Scientist: The target is the mRNA-degrading endonuclease toxin of a MazEF toxin-antitoxin module from Actinomycetes, and the binder is an antibody Fv.

Target: MSLRRGEVWTLHGYPLPVVVVSGGMYNDQPQPHSVLAMPVLTAESLEAWTVPLADGQYAVVDRIRPYPKEDFRQRQRQIDARALAEVDTLLFKILATN

Starting antibody: VH: EVQLQQSGPVLVKPGASVKISCKASGYTFTDYLMHWVRQSNGKSLEWIGRILPKTGRASYKHNFKDKASLTVDKSSSTAYMELHSLTSEDSAVYYCAREDLRYWGQGTTLTVSS VL: QAVVTQESALTTSPGETVTLTCRSSTGAIDEEIFANWVQEKPDHLFTGLIAGTRKRFPGVPARFSGSLIGDKAALTITGAQTEDEAIYFCALGYGRRAVFGGGTKLTVL

This is the structural model for those sequences.
Amino acid sequence: MSLRRGEVWTLHGYPLPVVVVSGGMYNDQPQPHSVLAMPVLTAESLEAWTVPLADGQYAVVDRIRPYPKEDFRQRQRQIDARALAEVDTLLFKILATN
Amino acid sequence: EVQLQQSGPVLVKPGASVKISCKASGYTFTDYLMHWVRQSNGKSLEWIGRILPKTGRASYKHNFKDKASLTVDKSSSTAYMELHSLTSEDSAVYYCAREDLRYWGQGTTLTVSS
Amino acid sequence: QAVVTQESALTTSPGETVTLTCRSSTGAIDEEIFANWVQEKPDHLFTGLIAGTRKRFPGVPARFSGSLIGDKAALTITGAQTEDEAIYFCALGYGRRAVFGGGTKLTVL
Repeated sequence: MSLRRGEVWTLHGYPLPVVVVSGGMYNDQPQPHSVLAMPVLTAESLEAWTVPLADGQYAVVDRIRPYPKEDFRQRQRQIDARALAEVDTLLFKILATN
Repeated sequence: EVQLQQSGPVLVKPGASVKISCKASGYTFTDYLMHWVRQSNGKSLEWIGRILPKTGRASYKHNFKDKASLTVDKSSSTAYMELHSLTSEDSAVYYCAREDLRYWGQGTTLTVSS
Repeated sequence: QAVVTQESALTTSPGETVTLTCRSSTGAIDEEIFANWVQEKPDHLFTGLIAGTRKRFPGVPARFSGSLIGDKAALTITGAQTEDEAIYFCALGYGRRAVFGGGTKLTVL
């Protein structure tokens, strides 16, 4: 099963959905056995580095980390291009600004 | 209706092995990990390990690595736990529990007695 | 390995609000360390109440809620009922592991 950038998935052993943010070049490699993703909160976040998604969900951008591919359970949806662009912008601000 | 139905109570002698089953119904078996937990006299719950039915891959608490073996049969939606080299200290009630801990089996009482 | 600590027993009365807590020996429970709450009723009847610290399962009465209070996870029962008399376990874990607390015996008089 291919995991694609912008897909929201539930995981085994983790109570939050995640949104995949790594691209196909990274995701399709035989190693590492993981993809980069961010947790999705279903309530207004107390964390500063979030991007609103549809339906009252928020991507927590500064909690990007690898997740094992085998842990991905069920695909829920694809986030839209606006949300992905905001995630990219905020992630680059986190990484590259002072 | 989700149910986790476990095999019945077991009485065995020290040194024996036993296999406990947990049959899942009412949901897609391969969608969730299955935990195994025991409850000893004294009320405490002790996590033994878990198995991912989709791949058959299991992981164990360190002190159970040589005590327990977890398997699944996807065609019957059944998880199994085999317990090895039993002693009286292994006497407890053993549970399967779905990944999210929402649904639990009814428990299997294991008595190890000479 | 983490030790999960809960009150051994609490007593409340019907209609009162009671809060059970759950602490980890390895540090604060926060937005990355998730607590789950499980109820044990007589004859080994186990049912999940809360997952992911805050998420109540469908069918669980609205009087049950999960939260963080300081460095602890908390289960609050707002307007306790006599049927809530049970043992409540906290479980911490992510990925492929779980650690259970000792359980809190709740008495409703």

Colleague: Everything we discuss here, contacts and effects on binding alike, is computed; no experimental measurement went into it.

Scientist: Counting residues straight along each chain, what does the double mutant D31S in VH / G52K in VL do? The first swaps an acid for a small polar residue in CDR-H1; the second puts a long, positive side chain in CDR-L2.

Colleague: It is predicted to destabilize the complex. The contacts can't tell us why, because neither the starting antibody nor this mutant has a binding pose the model is sure of. The two substitutions also came together, so neither can be blamed alone. The starting antibody remains the parent, with VH Asp31 and VL Gly52.

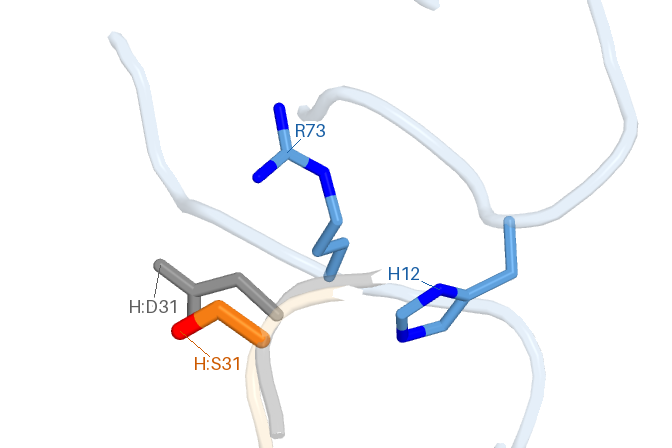
VH D31S near target residues His12 and Arg73, with the old side chain in gray, the new one in orange and the target in blue. Only one of the repeated predictions is pictured each time, with dashes for its possible hydrogen bonds; the text goes by what most predictions agree on, which may be fewer bonds.

Scientist: Next, E31D/Y94E in VL. Glu31 in CDR-L1 gets shorter but stays acidic, and Tyr94 in CDR-L3 trades its ring for a negative charge.

Colleague: This mutant scores above the parent in the predictions and becomes the new parent. VL Asp31 now forms a salt bridge with the target's Arg63, a natural pairing of opposite charges. VL Glu94 has no lasting contact with the target. With no reliable earlier pose to compare, and two substitutions made at once, the gain can't be assigned to either.

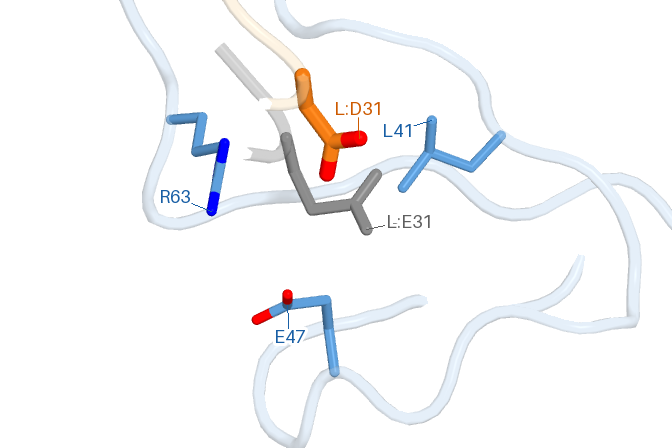
VL E31D near target residues Leu41, Glu47 and Arg63.

Scientist: Does that acid at VL 31 matter? Consider D31S, which keeps a polar group but drops the charge.

Colleague: The calculation sees essentially no change, so the parent keeps Asp31. The salt bridge to the target's Arg63 gives way to a hydrogen bond from VL Ser31 to the same arginine, and VL Arg96 loses its packing against the target's His12. Probably a polar partner for Arg63 is enough here, with or without full charge.

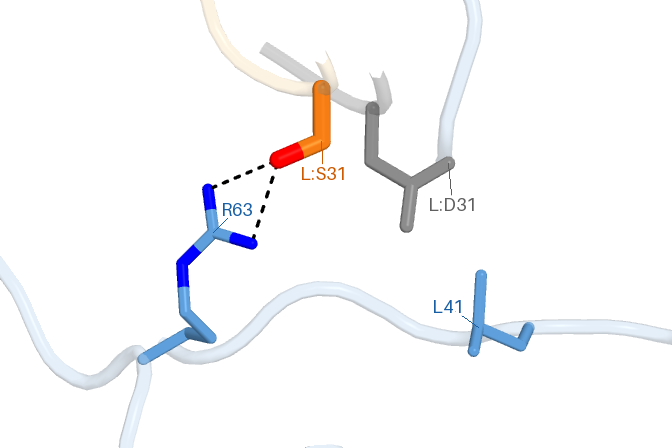
VL D31S near target residues Leu41 and Arg63.

Scientist: What about F34M in VL? That replaces a rigid aromatic ring in CDR-L1 with a flexible, greasy chain.

Colleague: It is predicted to stabilize the complex, and Met34 enters the parent. Phe34 packs only against the target's Pro15, whereas Met34 covers Gly13, Tyr14 and Pro15. A likely reason is that the flexible methionine fits this uneven loop better than a flat ring.

The surroundings shift too. VH Asp31 gains a hydrogen bond from its backbone to the target's Arg73, VH Arg50 forms a salt bridge with the target's Asp71, and VL Glu94 packs against Tyr14. In exchange, VL Asp31 lets go of Arg63, and VL Arg96 loses both His12 and its salt bridge with Asp71.

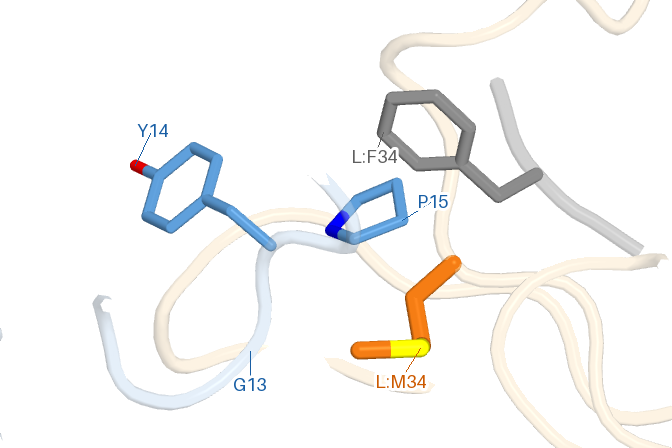
VL F34M near target residues Gly13, Tyr14 and Pro15.

Scientist: Back in CDR-H1, what happens with D31Y in VH, a large aromatic residue in place of a small acid?

Colleague: It is expected to reduce affinity, so VH Asp31 stays. The backbone hydrogen bond to the target's Arg73 survives, and Tyr31 even adds packing against Arg73 and Gln74. VL Arg96 also picks up a salt bridge with Asp71. More contacts, then, but a poorer prediction. One possibility is that losing a negative charge beside Arg73 costs more than the ring returns.

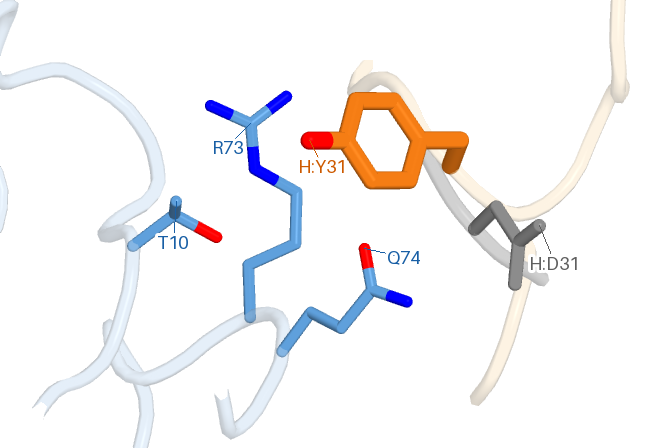
VH D31Y near target residues Thr10, Arg73 and Gln74.

Scientist: Now M34H in VL, a more polar ring where the methionine sits.

Colleague: It is disfavored by the calculation, and the parent is unchanged. His34 holds on to Pro15 but gives up Gly13 and Tyr14. Elsewhere, VH Arg50 loses its salt bridge with Asp71, and VL Glu94 loses both its packing on Tyr14 and its salt bridge with the target's Arg65. VL Arg96 gains one with Asp71, which apparently doesn't make up for the rest. A polar ring seems a weaker match than methionine for this largely nonpolar contact.

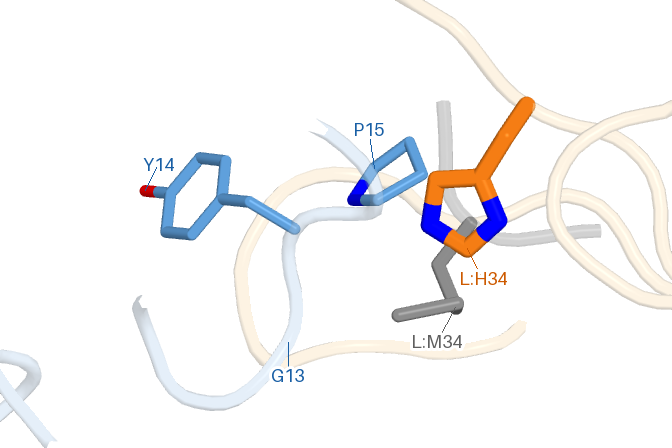
VL M34H near target residues Gly13, Tyr14 and Pro15.

Scientist: Suppose VL loses two acids at once, with D31A/E94M?

Colleague: The mutant comes out level with the parent, which is kept. At 31, both aspartate and alanine make only slight contact with Pro15 and Leu16. At 94, glutamate packs on Tyr14 and pairs with Arg65; methionine keeps the packing and gives up the charge pair. So the Arg65 salt bridge may be worth little overall, though with two substitutions together, one could be masking the other.

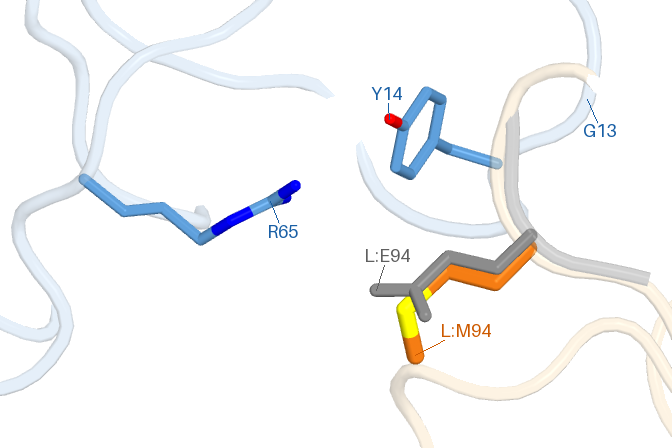
VL E94M near target residues Gly13, Tyr14 and Arg65.

Scientist: And R96Y in VL, which turns a long positive side chain in CDR-L3 into an aromatic one?

Colleague: That one scores far below the parent, so Arg96 stays. In the parent, VL Arg96 packs against the target's Glu70 and Asp71 and forms a salt bridge with Glu70. With tyrosine there, the model no longer settles on a reliable pose. Tyrosine has no positive charge to offer two neighboring acids, which is the probable cause.

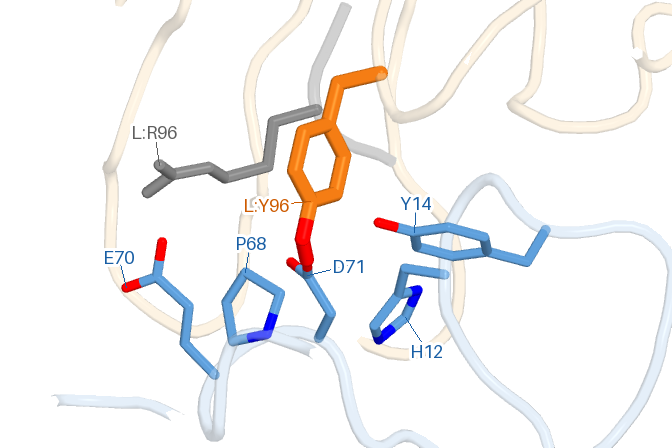
VL R96Y near target residues His12, Tyr14, Pro68, Glu70 and Asp71.

Scientist: How does Y32N in VH fare, a small polar residue replacing an aromatic one in CDR-H1?

Colleague: It is predicted to be neutral, and the parent keeps Tyr32. Tyrosine only grazes the target's Arg73, and asparagine does the same. With so little contact at stake, there is little to lose.

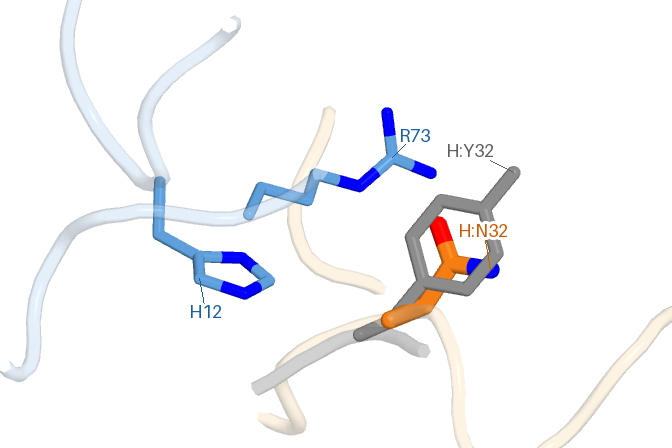
VH Y32N near target residues His12 and Arg73.

Scientist: Then R57L in VH, exchanging a charged residue in CDR-H2 for a greasy one?

Colleague: The calculation predicts a large loss of affinity, so Arg57 remains in the parent. Arg57 forms a salt bridge with the target's Glu70; with leucine, no dependable pose is left. Leucine can't answer Glu70's negative charge, and that probably explains much of the damage.

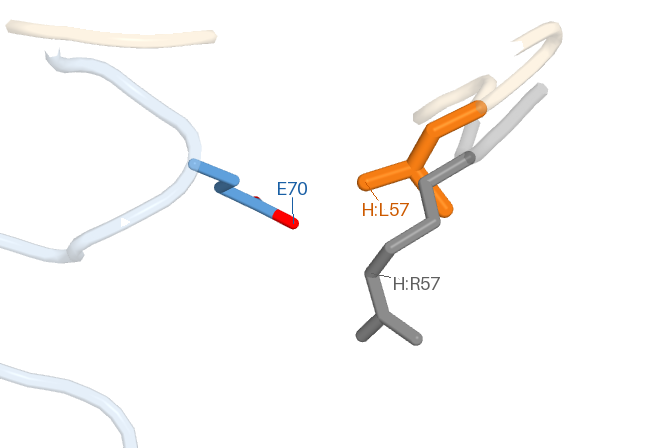
VH R57L near target residue Glu70.

Scientist: A35V in VL is a subtler substitution, just a slightly bulkier nonpolar residue next to Met34.

Colleague: It is favored by the calculation, and Val35 joins the parent. Neither alanine nor valine has a lasting contact with the target, so any benefit must be indirect. VH Arg50 switches its salt bridge from Asp71 to Glu70, and VL Asp31 regains its salt bridge with Arg63. Whether those shifts cause the improvement, the contacts can't say.

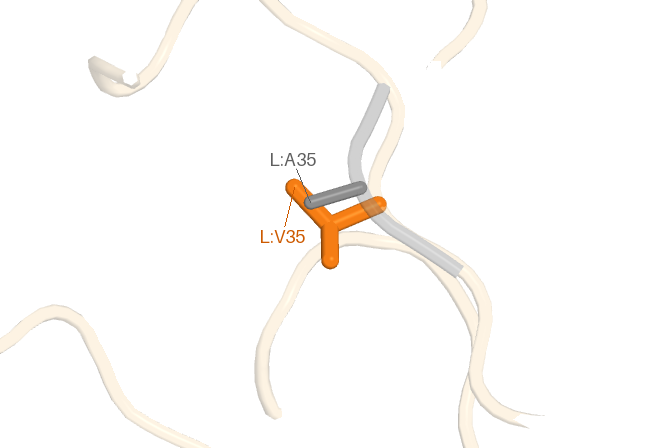
VL A35V, with no target residue close enough to be drawn.

Scientist: What of the VL double mutant M34P/R96L?

Colleague: It is predicted to be far worse, and the parent stands. Met34's packing on Gly13, Tyr14 and Pro15 disappears, as do Arg96's packing and salt bridge with Glu70, and the pose becomes unreliable. The pair can't be separated here, but R96Y also failed badly, so losing the positive charge at 96 is a plausible part of it.

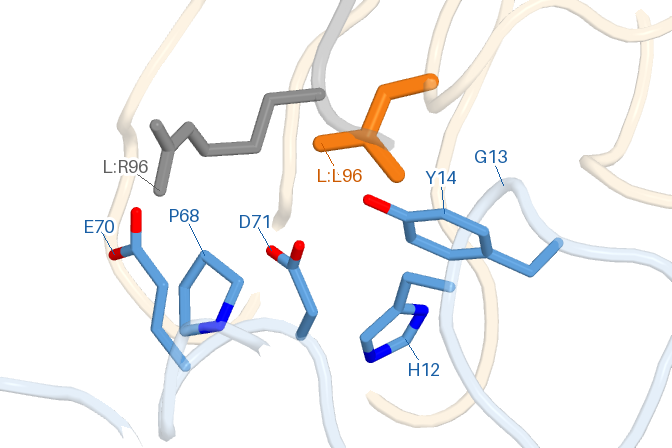
VL R96L near target residues His12, Gly13, Tyr14, Pro68, Glu70 and Asp71.

Scientist: Y32F in VH removes only a hydroxyl. Does that register?

Colleague: Barely, if at all: the mutant ranks with the parent, which keeps Tyr32. Phe32 packs more firmly on Arg73 than tyrosine's passing touch, yet the prediction doesn't move. Together with Y32N, this suggests the position tolerates quite different side chains.

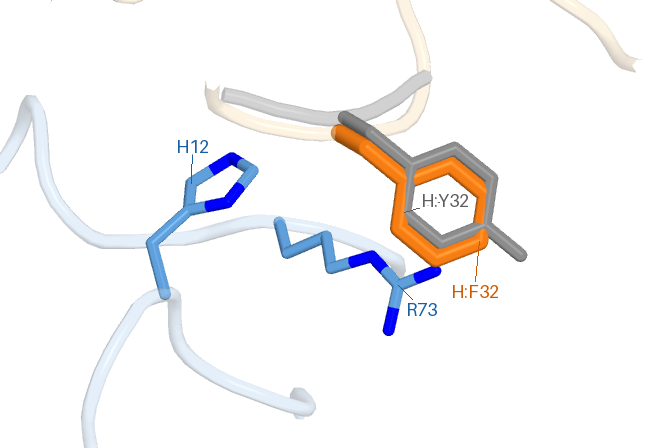
VH Y32F near target residues His12 and Arg73.

Scientist: Could G93Q in VL, a longer polar side chain in CDR-L3, reach something new?

Colleague: It makes no real difference in the predictions, so Gly93 stays. Gln93 touches the target's Gly13 as lightly as glycine does. VH Arg50 moves its salt bridge back from Glu70 to Asp71, and VL Met34 loses its packing on Gly13, but these changes seem to balance out.

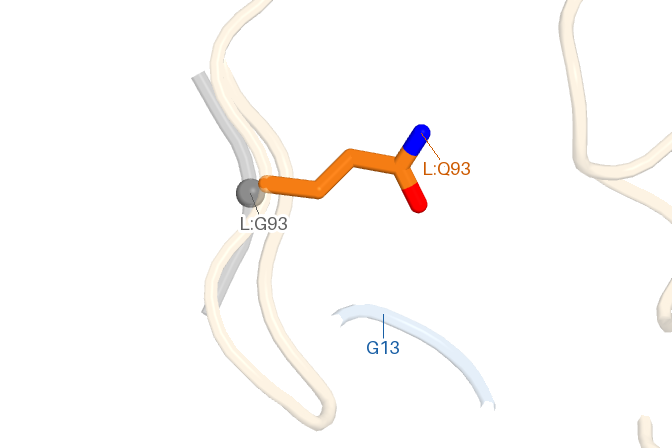
VL G93Q near target residue Gly13.

Scientist: M34Q in VL is close to methionine in length, but polar. Is length enough?

Colleague: Apparently not: this mutant is predicted to destabilize the complex severely, and Met34 is retained. Gln34 still lies near Gly13, Tyr14 and Pro15 but makes only faint contact with them. VH Asp31's backbone hydrogen bond to Arg73 and VL Glu32's salt bridge with Arg65 are lost as well. The likeliest reason is that a polar amide is a poor substitute for methionine's nonpolar chain.

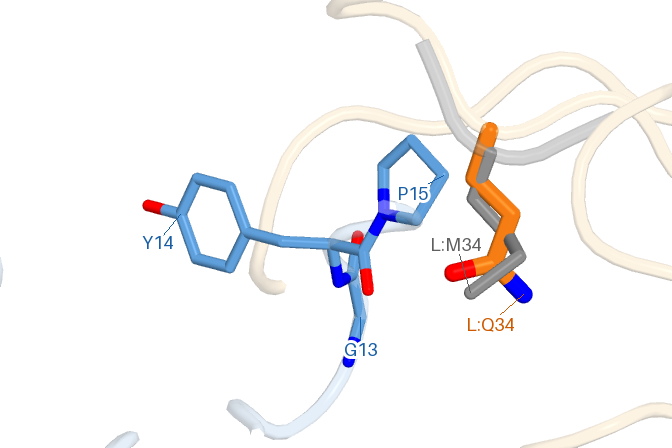
VL M34Q near target residues Gly13, Tyr14 and Pro15.

Scientist: Let me return to CDR-H1 with Y32F/L33D in VH, which includes an acid replacing a greasy residue.

Colleague: It scores below the parent, which carries on unchanged. Leu33 packs on the target's His12, while Asp33 only brushes it, and Phe32 has no lasting contact. VH Leu52 also comes off His12. VL Arg96 leaves Glu70, losing its salt bridge, and turns to His12 instead, while VL Asp31 gains packing on Leu16. Since Y32F alone was neutral, L33D is the likelier culprit, perhaps because a charged side chain packs poorly where leucine did well.

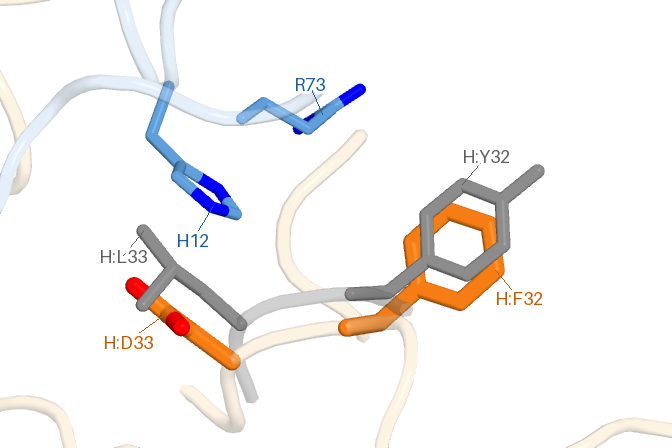
VH Y32F/L33D near target residues His12 and Arg73.

Scientist: R50K in VH keeps the positive charge in CDR-H2. Is charge all that position needs?

Colleague: It seems not, because the mutant falls far below the parent in the predictions. Arg50 stays, with its salt bridge to Glu70; Lys50 leaves no trustworthy pose. Arginine's larger head group can make more hydrogen bonds than lysine's single amine, which may be what matters.

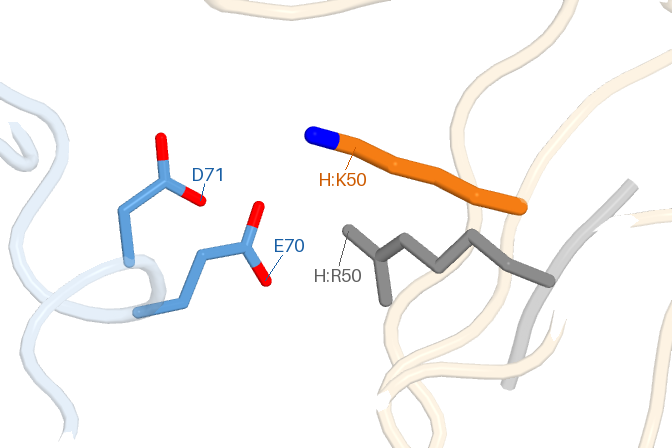
VH R50K near target residues Glu70 and Asp71.

Scientist: And R102D in VH, a full reversal of charge in CDR-H3?

Colleague: It is expected to enhance affinity, and Asp102 goes into the parent. Neither residue has a lasting contact with the target, so the effect isn't explained directly. Around it, VH Leu52 and Arg57 now pack on Glu70, and VH Glu99 packs on Arg73. Against that, VH Arg50 loses its salt bridge with Glu70, VL Glu32 loses Arg65, and a backbone hydrogen bond between VL Gly95 and the target's Gly13 is gone.

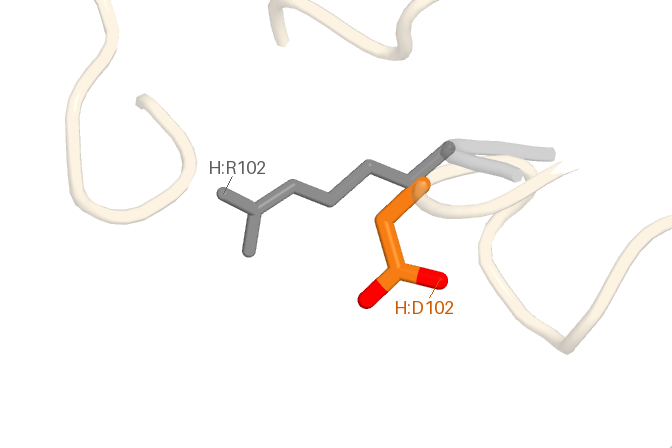
VH R102D, with no target residue close enough to be drawn.

Scientist: So which design ends up best?

Colleague: That last mutant. It carries E31D/F34M/A35V/Y94E in VL and R102D in VH, and it is predicted to be far better than the starting antibody, with a pose the model now trusts.

Final antibody: VH: EVQLQQSGPVLVKPGASVKISCKASGYTFTDYLMHWVRQSNGKSLEWIGRILPKTGRASYKHNFKDKASLTVDKSSSTAYMELHSLTSEDSAVYYCAREDLDYWGQGTTLTVSS VL: QAVVTQESALTTSPGETVTLTCRSSTGAIDDEIMVNWVQEKPDHLFTGLIAGTRKRFPGVPARFSGSLIGDKAALTITGAQTEDEAIYFCALGEGRRAVFGGGTKLTVL

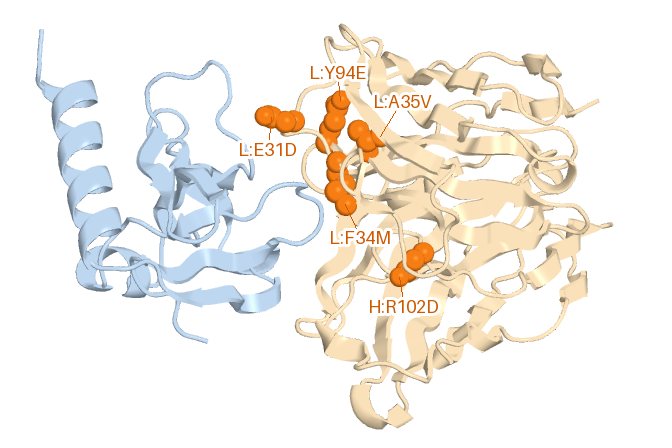
The whole final complex, with the target in pale blue, the binder in pale orange and the side chains that differ from the start as orange spheres.

Scientist: What does this target want from a binder, then?

Colleague: First, the predictions favor arginines facing its acidic pair, Glu70 and Asp71. In the final model, VH Arg57 pairs with Glu70 and VL Arg96 with Asp71. Leucine at VH 57 and tyrosine at VL 96 were both heavily penalized. VH Arg50 has no listed contact in the final model, but lysine there did great harm in the preceding parent, so I'd keep the arginine.

Second, they favor a flexible, nonpolar side chain at VL 34, against Gly13, Tyr14 and Pro15. Methionine outranked phenylalanine, histidine and glutamine; proline was tried only alongside the loss of Arg96. Leucine at VH 33 and VH 52 adds packing on His12, and an acid at 33 is probably best avoided.

Third, the target's arginines attract acids. VH Glu99 and Asp100 pair with Arg73, and VL Asp31 and Glu32 with Arg63, though only VL 31 among these was varied. Serine did as well there, and alanine may too, so that charge looks helpful rather than essential. At VH 31, keeping aspartate is favored over tyrosine.

Scientist: And where is there freedom?

Colleague: VH 32 and VL 93 accepted the changes tried, which makes them reasonable places to vary for other reasons. VL 35 and VH 102 teach something else: valine and aspartate there improved the prediction without touching the target, so residues behind the interface deserve attention too.